Researcher: The target is the bacterial RNA-binding protein KhpA: MKSLTEYIARSLVEHPDEVDVREYRHGGRVTLELQVAKDDMGRVIGKGGRVANAIRNLLRVTAEREGLQVTLDVIEP

The starting binder is an antibody Fv: VH: QVQLQQWGAGLLKPSETLSLTCAVYGGSMSNGYWSWIRQPPGKGLEWIGEINYRGFTEYNPSLKSRVTMSVDTSKNQFSLKVSSVTAADTAVYFCARHFVRTADTYVWGKGTTVTVSS VL: QSVLTQPPSASGTPGQRVSISCSGSSSNAGIKLVWWYQQLPGTAPKLLIFFNKKRPSGVPDRFSGSKSGTSASLAISGLRSEDEADYYCAARLQNTNVTVFGTGTKVTVL

In silico complex, binder last:
Amino acid sequence: MKSLTEYIARSLVEHPDEVDVREYRHGGRVTLELQVAKDDMGRVIGKGGRVANAIRNLLRVTAEREGLQVTLDVIEP
Amino acid sequence: QVQLQQWGAGLLKPSETLSLTCAVYGGSMSNGYWSWIRQPPGKGLEWIGEINYRGFTEYNPSLKSRVTMSVDTSKNQFSLKVSSVTAADTAVYFCARHFVRTADTYVWGKGTTVTVSS
Amino acid sequence: QSVLTQPPSASGTPGQRVSISCSGSSSNAGIKLVWWYQQLPGTAPKLLIFFNKKRPSGVPDRFSGSKSGTSASLAISGLRSEDEADYYCAARLQNTNVTVFGTGTKVTVL
């Protein structure tokens, strides 16, 4: 799930070398914290949060196949 | 401008628990990752671990069995405990903010000298 | 045990260029994000470089950072007597949340 998030985020941003994803696991729950360059925030969130929600949907499908729940937080600078 | 102030007991006997606290001023703990780093006398820096405002931790694998970090967002503070200390735990301990998208969010405390007697 | 190896020392005369390497101990342990710190005696470390190559405001442009695969480098061009200090890399390793500090380099200005 971390690698998928990194791949998608790096594909969307102008500064792929500033993309960082942290993964935390507590039992059956996984929290991913995504950081991007300040001027790339709009690219990963998108209009009305649509890009971020699309990423969340992909992660949810992947997590369900592994019996896990996932949360993606896009960390504000 | 974020500033860090740290405190805790500086002299311990072997087997005691080291306890240090770091207070965060001028900013919210939700904006970063909060770390402890130590430096034994005459030696290099060693990362101990980090915590975020939700209490999620990551520890140095070599220390993980003895280390506990915690956060108290109501006091804007985070803390370190190191159990079963030995002389090898003698060091200057720094608290720090290590997550940055801009350099002005990088902050280190002034350090606390901890001595474990033999 | 992940370790970032630096040379224990480096030296130069005023005006020279000094480079400090920072490399992982394992060929499979990639370095993802790199920071560089300067530490004067008796003080907390000061940030010189973050995100591999970016300089904070107030850090002279004679300090530069680069990263390639499993290694990173700090260069100090136009060496000055005030650059005499200890220098540490720190890195986020690939596929972990773990940060590792380098072994440290003492820079001496001759």
């Amino acid at each position: 799930m971390k690698s998928l998030t990194e791949y998608i985020a790096r594909s969307l941003v102008e500064h792929p070398d500033e993309v960082d994803v942290r993964e935390y696991r507590h039992g059956g729950r996984v929290t991913l914290e995504l950081q991007v360059a300040k001027d790339d925030m709009g690219r990963v969130i998108g209009k009305g949060g649509r890009v971020a929600n699309a990423i969340r949907n992909l992660l949810r499908v992947t997590a369900e196949r592994e019996g896990l729940q996932v949360t993606l937080d896009v960390i504000e600078p | 401008q974020v500033q860090l102030q740290q405190w805790g007991a500086g002299l311990l006997k072997p087997s005691e628990t080291l306890s240090l606290t770091c207070a965060v001023y001028g900013g919210s703990m939700s904006n970063g990752y909060w770390s402890w780093i130590r430096q034994p006398p005459g030696k290099g820096l060693e990362w101990i671990g980090e915590i975020n405002y939700r209490g999620f931790t990551e520890y140095n694998p070599s220390l993980k069995s003895r280390v506990t970090m915690s956060v108290d967002t109501s006091k804007n503070q985070f803390s370190l405990k190191v159990s079963s200390v030995t002389a090898a735990d003698t060091a200057v301990y720094f608290c720090a903010r290590h997550f940055v998208r801009t350099a002005d969010t990088y902050v280190w405390g002034k350090g606390t000298t901890v001595t474990v007697s033999s | 045990q992940s370790v970032l190896t630096q040379p224990p020392s480096a030296s130069g005369t005023p005006g020279q260029r000094v480079s400090i390497s920072c490399s992982g101990s394992s060929s499979n342990a990639g370095i993802k994000l790199v920071w560089w710190y300067q530490q004067l005696p008796g003080t907390a470390p000061k940030l010189l470089i973050f995100f591999n190559k970016k300089r904070p405001s107030g850090v002279p442009d004679r300090f530069s950072g680069s990263k390639s695969g499993t290694s990173a480098s700090l260069a100090i061009s136009g060496l000055r007597s005030e650059d005499e200090a200890d220098y540490y890399c720190a890195a986020r390793l690939q596929n972990t949340n773990v940060t590792v500090f380098g072994t440290g380099t003492k820079v001496t200005v001759l």

Where do they meet?

Modeller: Mainly along the target strands carrying D20, R22, Y24, E33 and Q35, with neighbouring loops and a helix. Binder residues take H: or L: for the heavy or light chain, target residues have no prefix, and numbering is sequential along each chain. All structures and binding changes here are computed, not measured.

Researcher: If we introduce H:F99D and L:K32D, should we expect improvement?

Modeller: Yes, improvement is expected, and this becomes the baseline, the best design so far. H:D99 trades packing on Q35 for a salt bridge with R22, though it sits near the like-charged D20. L:D32 puts an acid beside E6, where lysine formed a salt bridge. The R22 pairing may outweigh those repulsions, but the replacements come together.

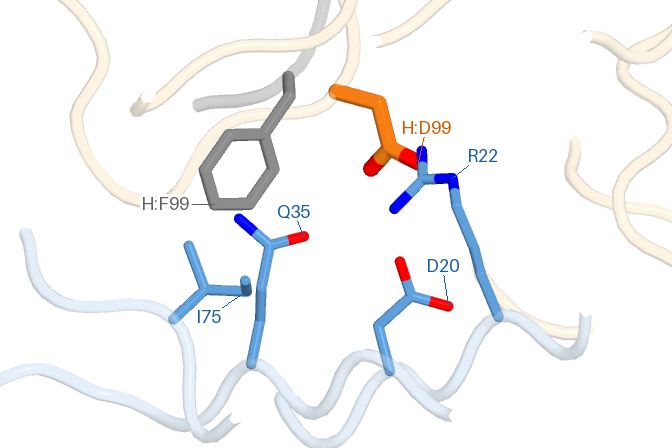
H:F99D, with the old side chain gray, the new one orange, and target residues D20, R22, Q35 and I75 blue. Each close-up shows one of several predicted models, with close polar atoms joined by dashes; the discussion ignores those that don't recur across predictions.

Researcher: Which way does affinity move with H:R101Y and L:R92H?

Modeller: Sharply downward, in the prediction, with no reliable pose. In the baseline, H:R101 hydrogen-bonds to the backbone of I75 and E76, and L:R92 pairs with D20. Both new rings probably lack the reach and charge for those jobs.

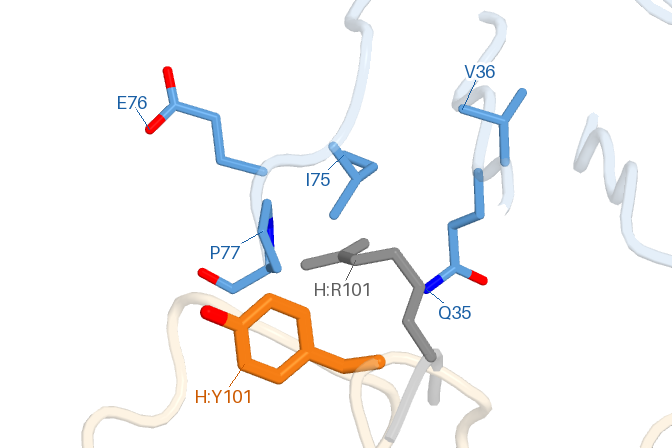
H:R101Y laid onto the baseline pose, near Q35, I75, E76 and P77.

Researcher: Would a variant with H:R101Q and L:F51H bind less well than the baseline?

Modeller: Yes, far less well, by prediction. It cannot be placed confidently, so I can only infer a cost from shortening and neutralizing H:R101, or from making the ring against E18 smaller and more polar.

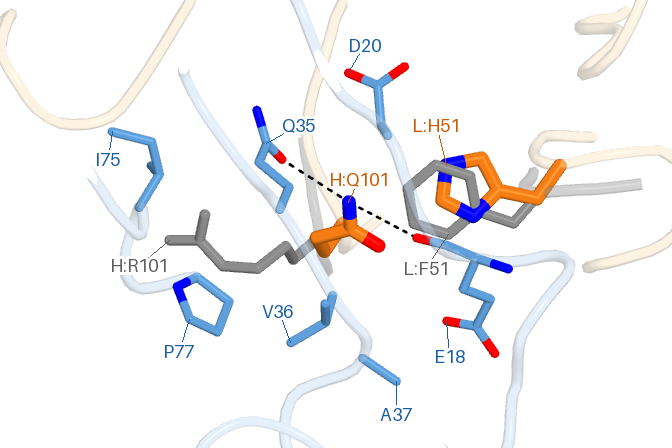
H:R101Q and L:F51H, with E18, Q35, I75 and P77.

Researcher: Should we expect a gain from L:F51Y and L:N95G?

Modeller: Yes, a gain is predicted, and both carry forward. Tyrosine rests against E18 as phenylalanine did, and glycine, like asparagine, only grazes K2. Elsewhere, H:E50 gains packing on R22, but the local contacts don't explain the improvement.

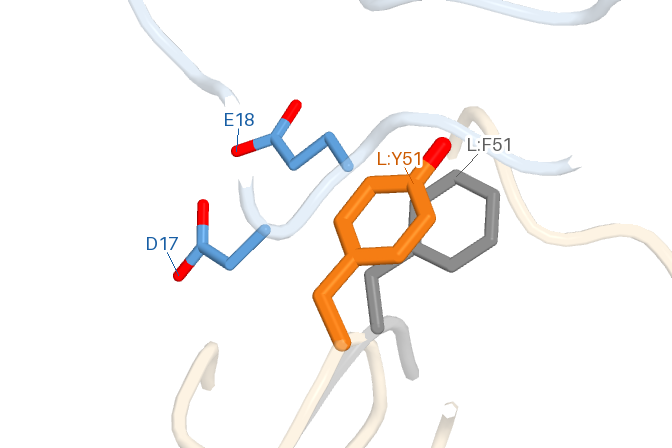
L:F51Y beside D17 and E18.

Researcher: Where does affinity go with L:L33Y and L:Y51R?

Modeller: Predicted affinity goes down. L:R51 adds a salt bridge with E18, while L:Y33 gives up leucine's packing on D20 to lie against D17 and hydrogen-bond to its backbone. The new polar contacts may not repay the cost of shedding water and losing that packing.

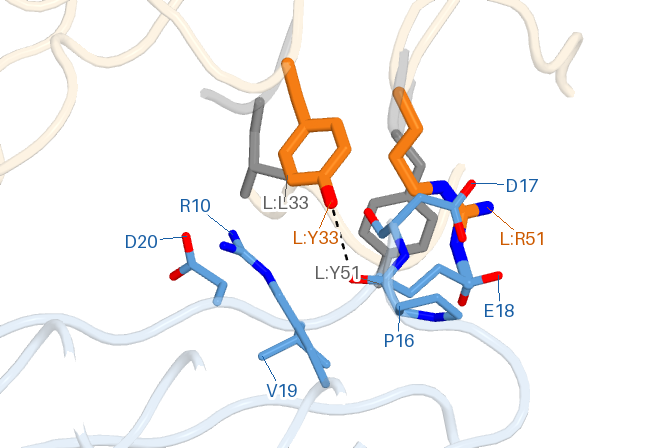
L:L33Y and L:Y51R, with D17, E18 and D20.

Researcher: Would L:N52D with L:Q94G weaken binding?

Modeller: Yes, greatly, as modelled. L:N52 only brushes D17, and neither new residue keeps a steady contact, but a baseline salt bridge between L:D32 and R10 disappears. An acid may be unwelcome near D17, or glycine may loosen its loop.

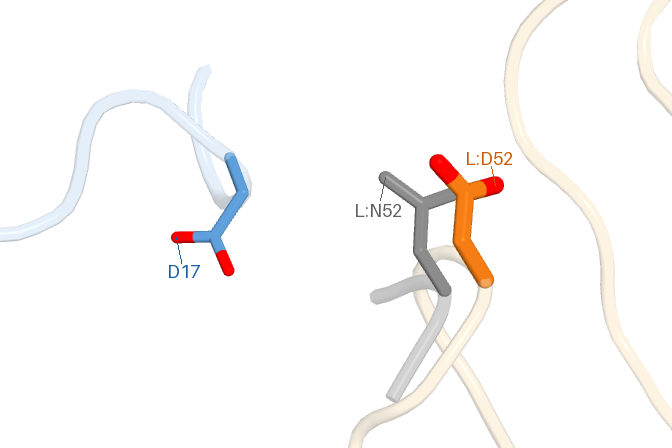
L:N52D, with target residue D17.

Researcher: If we introduce H:F56G and L:D32K, should the binder improve?

Modeller: No, expect no meaningful change, so the baseline stands. Glycine gives up the ring's packing on Y24, H26 and T31. Lysine exchanges the R10 salt bridge for bridges to E6 and D20, plus a hydrogen bond to the V19 backbone. Losses and gains may cancel.

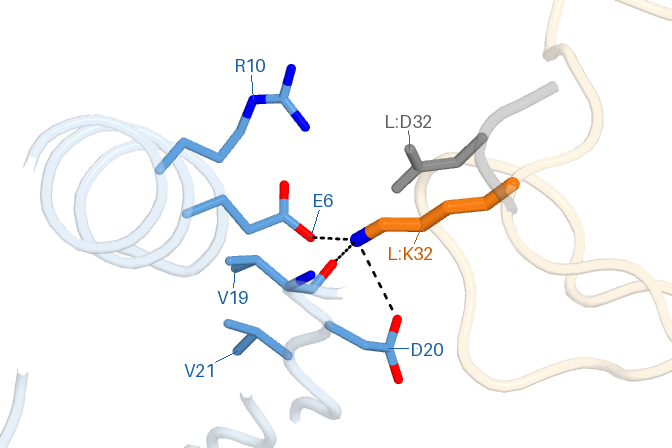
L:D32K among E6, R10, V19 and D20.

Researcher: Which direction does affinity take with H:W34L and L:N52D?

Modeller: Steeply downward in the model, without a dependable pose. H:W34 has no steady target contact, so shrinking it may disturb the support beneath its loop. L:N52D again accompanies a large loss, though never on its own.

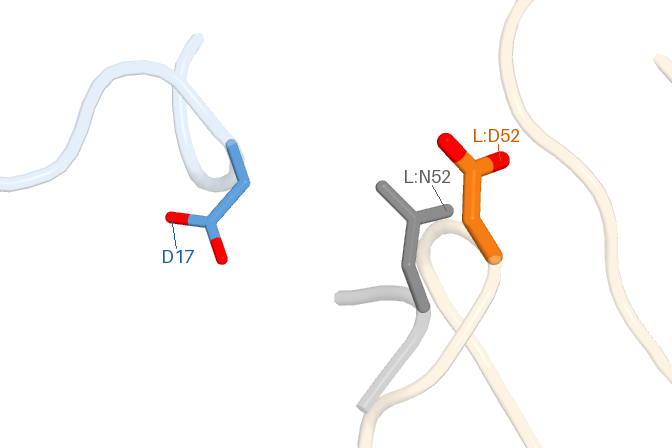
L:N52D, shown with D17.

Researcher: Would the L:D32T and L:R92P variant bind less well?

Modeller: Yes, much weaker binding is expected, and its placement is uncertain. The replacements remove the charges that pair with R10 and D20, respectively, and proline may also distort the light chain's third binding loop.

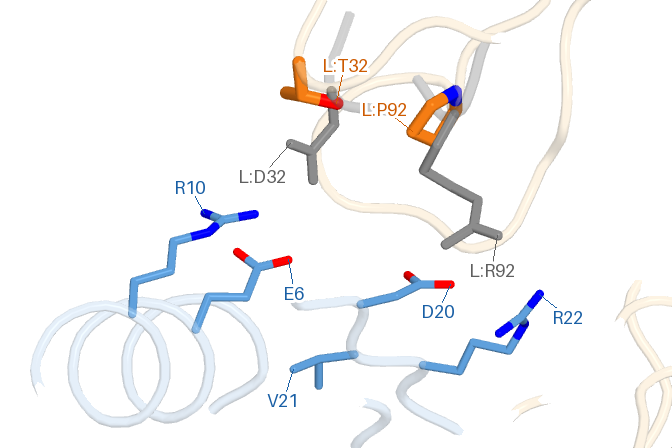
L:R92P and L:D32T laid onto the baseline pose, near E6, R10, D20 and R22.

Researcher: Should H:F56M and H:E58S improve the binder?

Modeller: Yes, improvement is predicted, giving a new baseline. Methionine keeps the packing on Y24 and T31 but lets go of H26. Serine lightly touches Y24, where glutamate had no steady contact. A flexible hydrophobic chain may fit better here, and dropping the acid may help too.

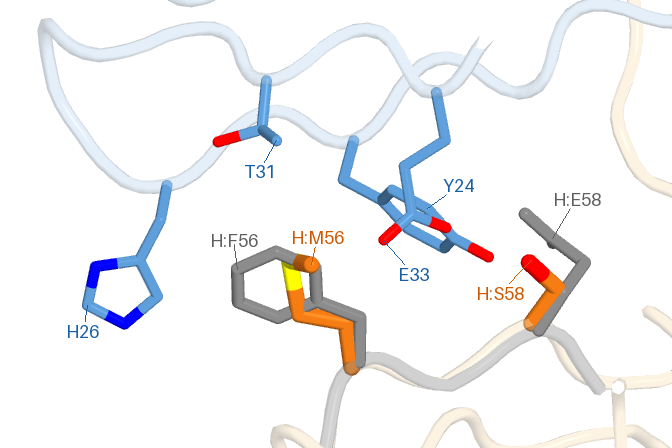
H:F56M and H:E58S, with Y24, H26 and T31.

Researcher: How does affinity move with H:M56F and H:S58D?

Modeller: Downward, by prediction. Phenylalanine regains H26, and aspartate skims Y24 as serine did. This round restores both a ring and an acid, so either could be responsible. Touching more of the target need not mean fitting it better.

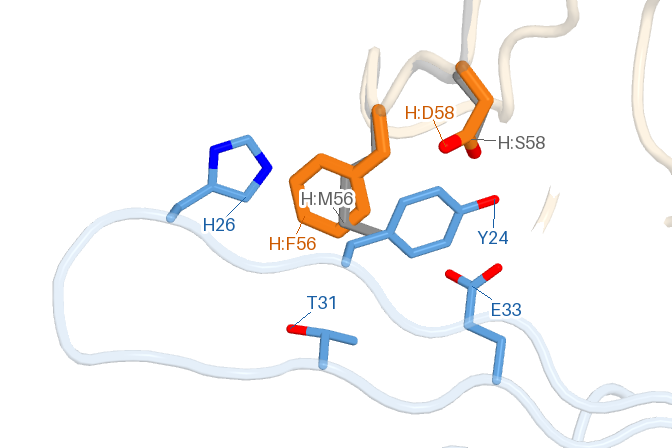
H:M56F and H:S58D, with Y24, H26 and T31.

Researcher: Would H:N52R with L:K53Y bind less well than the baseline?

Modeller: Yes, far less well, as computed. H:R52 turns a hydrogen bond with E33 into a salt bridge and leans on Y24, while L:Y53 reduces a salt bridge with D17 to a hydrogen bond. H:E50 also stops packing on R22, so the bulky arginine may crowd its neighbours.

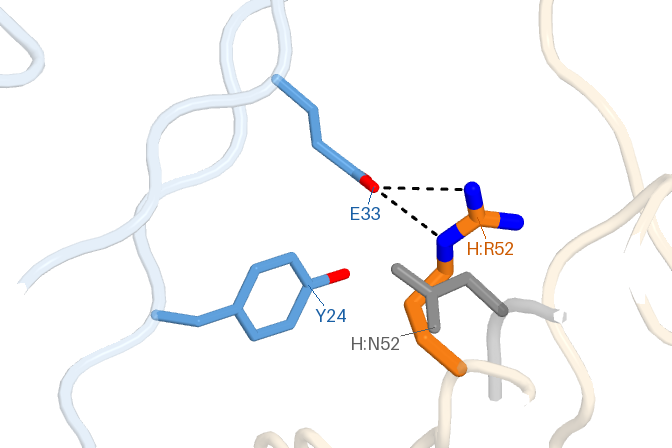
H:N52R beside Y24 and E33.

Researcher: If we introduce L:T96Q and L:N97Y, should we expect a gain?

Modeller: No, expect a large decline, with no trustworthy pose. L:T96 hardly reaches K2, but L:N97 lies against R22 and hydrogen-bonds to the E23 backbone. Tyrosine may be too large to take that amide's place.

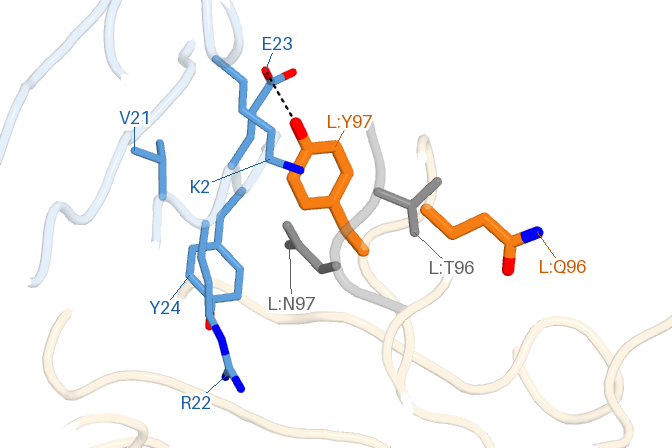
L:N97Y and L:T96Q, with K2, R22 and E23.

Researcher: Which way do H:M56F and L:Q94V take affinity?

Modeller: Modelled affinity falls. The ring again adds H26, while neither L:Q94 nor L:V94 holds a target contact. That suggests methionine suits this patch better, although valine could act indirectly through its loop.

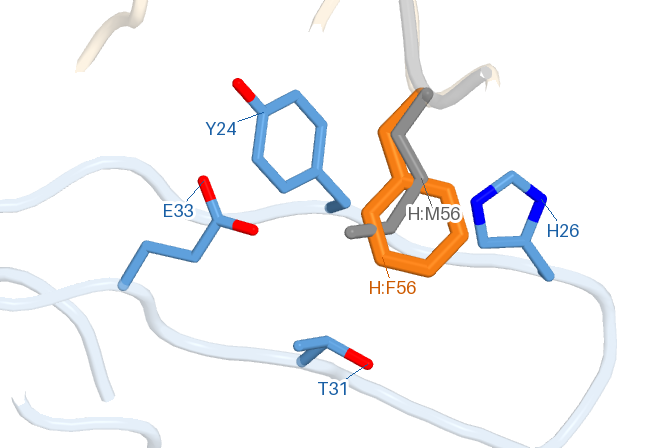
H:M56F against Y24, H26 and T31.

Researcher: Would H:Y33Q with H:M56F bind more weakly?

Modeller: Yes, much more weakly, the prediction says. H:Y33 packs against R22, E33 and Q35 and hydrogen-bonds to E33, whereas glutamine keeps only R22. Phenylalanine reaches H26 as before, and the bridge from L:K53 to D17 goes. The other H:M56F rounds cost less, which points toward the missing tyrosine.

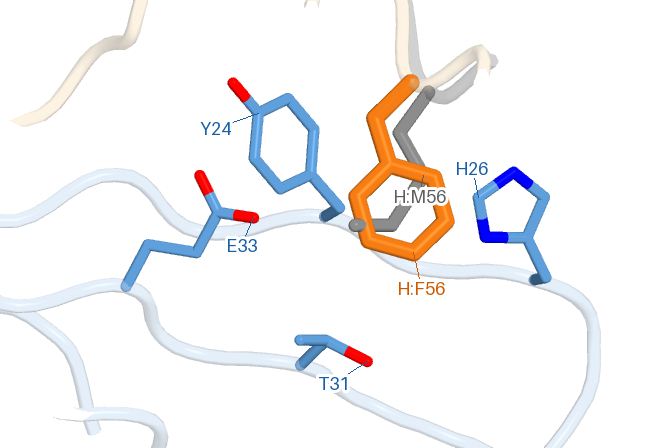
H:M56F, with Y24, H26, T31 and E33.

Researcher: Should we expect improvement from H:S58L and L:R92K?

Modeller: No, expect a steep decline. Leucine gains packing on Y24, but lysine loses the D20 salt bridge while staying near the positive R22. Charge alone seems not to substitute for arginine's longer, forked side chain, though leucine may share the blame.

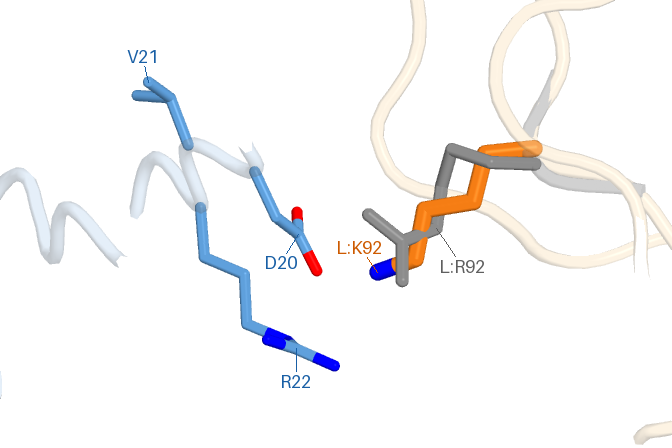
L:R92K near D20, V21 and R22.

Researcher: Where does affinity move with L:R92G and L:N97R?

Modeller: Far downward, as predicted, and the pose is unresolved. Glycine cannot pair with D20, and the new arginine would presumably bring positive charge against R22, where asparagine sits in the baseline.

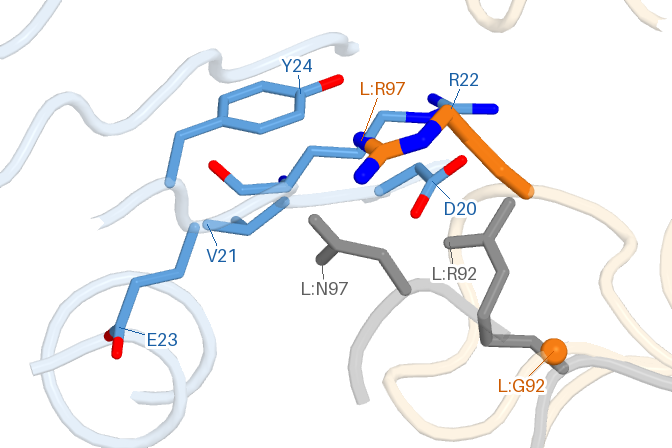
L:N97R and L:R92G laid onto the baseline pose, near D20, R22 and E23.

Researcher: Would a variant with L:T96S and L:N97D bind less well?

Modeller: Yes, predicted binding is far weaker. The serine's backbone hydrogen-bonds to K2, and aspartate keeps asparagine's contacts with R22 and E23 while adding a salt bridge to K2. These contacts look favorable and don't explain the loss.

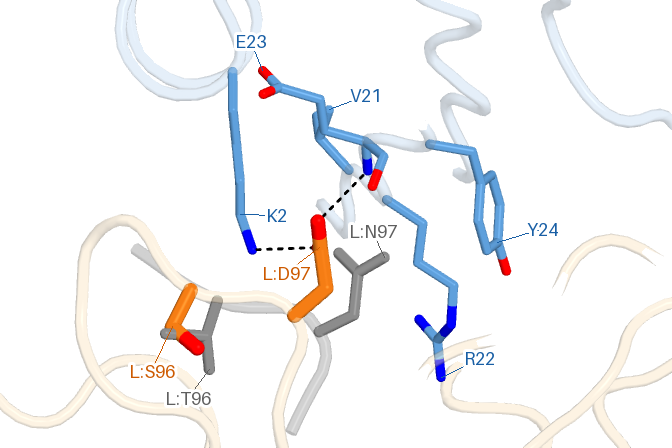
L:N97D and L:T96S, with K2, R22 and E23.

Researcher: Which design ranks highest overall?

Modeller: The one carrying H:F56M, H:E58S, H:F99D, L:K32D, L:F51Y and L:N95G. It is predicted to bind far better than the start, with moderate confidence in its interface. Its sequence is: VH: QVQLQQWGAGLLKPSETLSLTCAVYGGSMSNGYWSWIRQPPGKGLEWIGEINYRGMTSYNPSLKSRVTMSVDTSKNQFSLKVSSVTAADTAVYFCARHDVRTADTYVWGKGTTVTVSS VL: QSVLTQPPSASGTPGQRVSISCSGSSSNAGIDLVWWYQQLPGTAPKLLIFYNKKRPSGVPDRFSGSKSGTSASLAISGLRSEDEADYYCAARLQGTNVTVFGTGTKVTVL

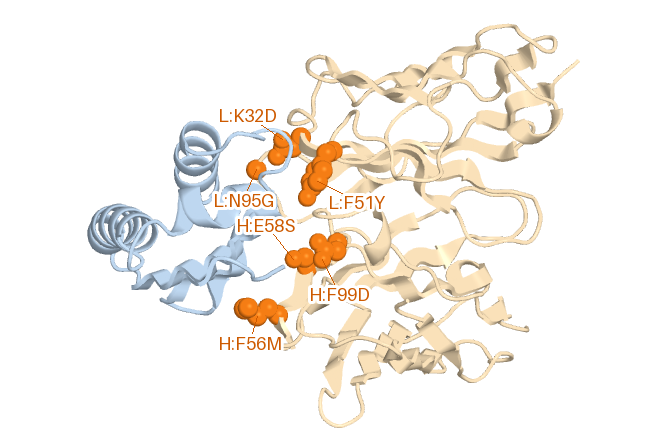
The whole final complex, with the target pale blue, the binder pale orange, and side chains that differ from the start as orange spheres.

Researcher: What does this target want from a binder?

Modeller: The predictions favor positive side chains facing its acids: L:R92 at D20, L:K53 at D17, L:K54 at E18 and H:R54 at D73. Acids answer its bases, with H:E50 at R22 and L:D32 at R10, and that aspartate is favored together with H:D99.

Around R22 and E33, they favor the aromatic H:Y33 and the small neutral amides H:N52 and L:N97, with the long H:R101 reaching Q35 and the E76 backbone. Packing comes from L:L33 on D20, L:Y51 on E18, and the flexible H:M56 on Y24 and T31, beside a small, uncharged H:S58.

They disfavor replacing L:R92, H:R101, L:N97 or H:Y33, enlarging H:N52, and putting an acid in place of L:N52. Since every round pairs two replacements, each single-position preference is an inference. An added salt bridge does not by itself predict tighter binding, so existing contacts deserve protection first.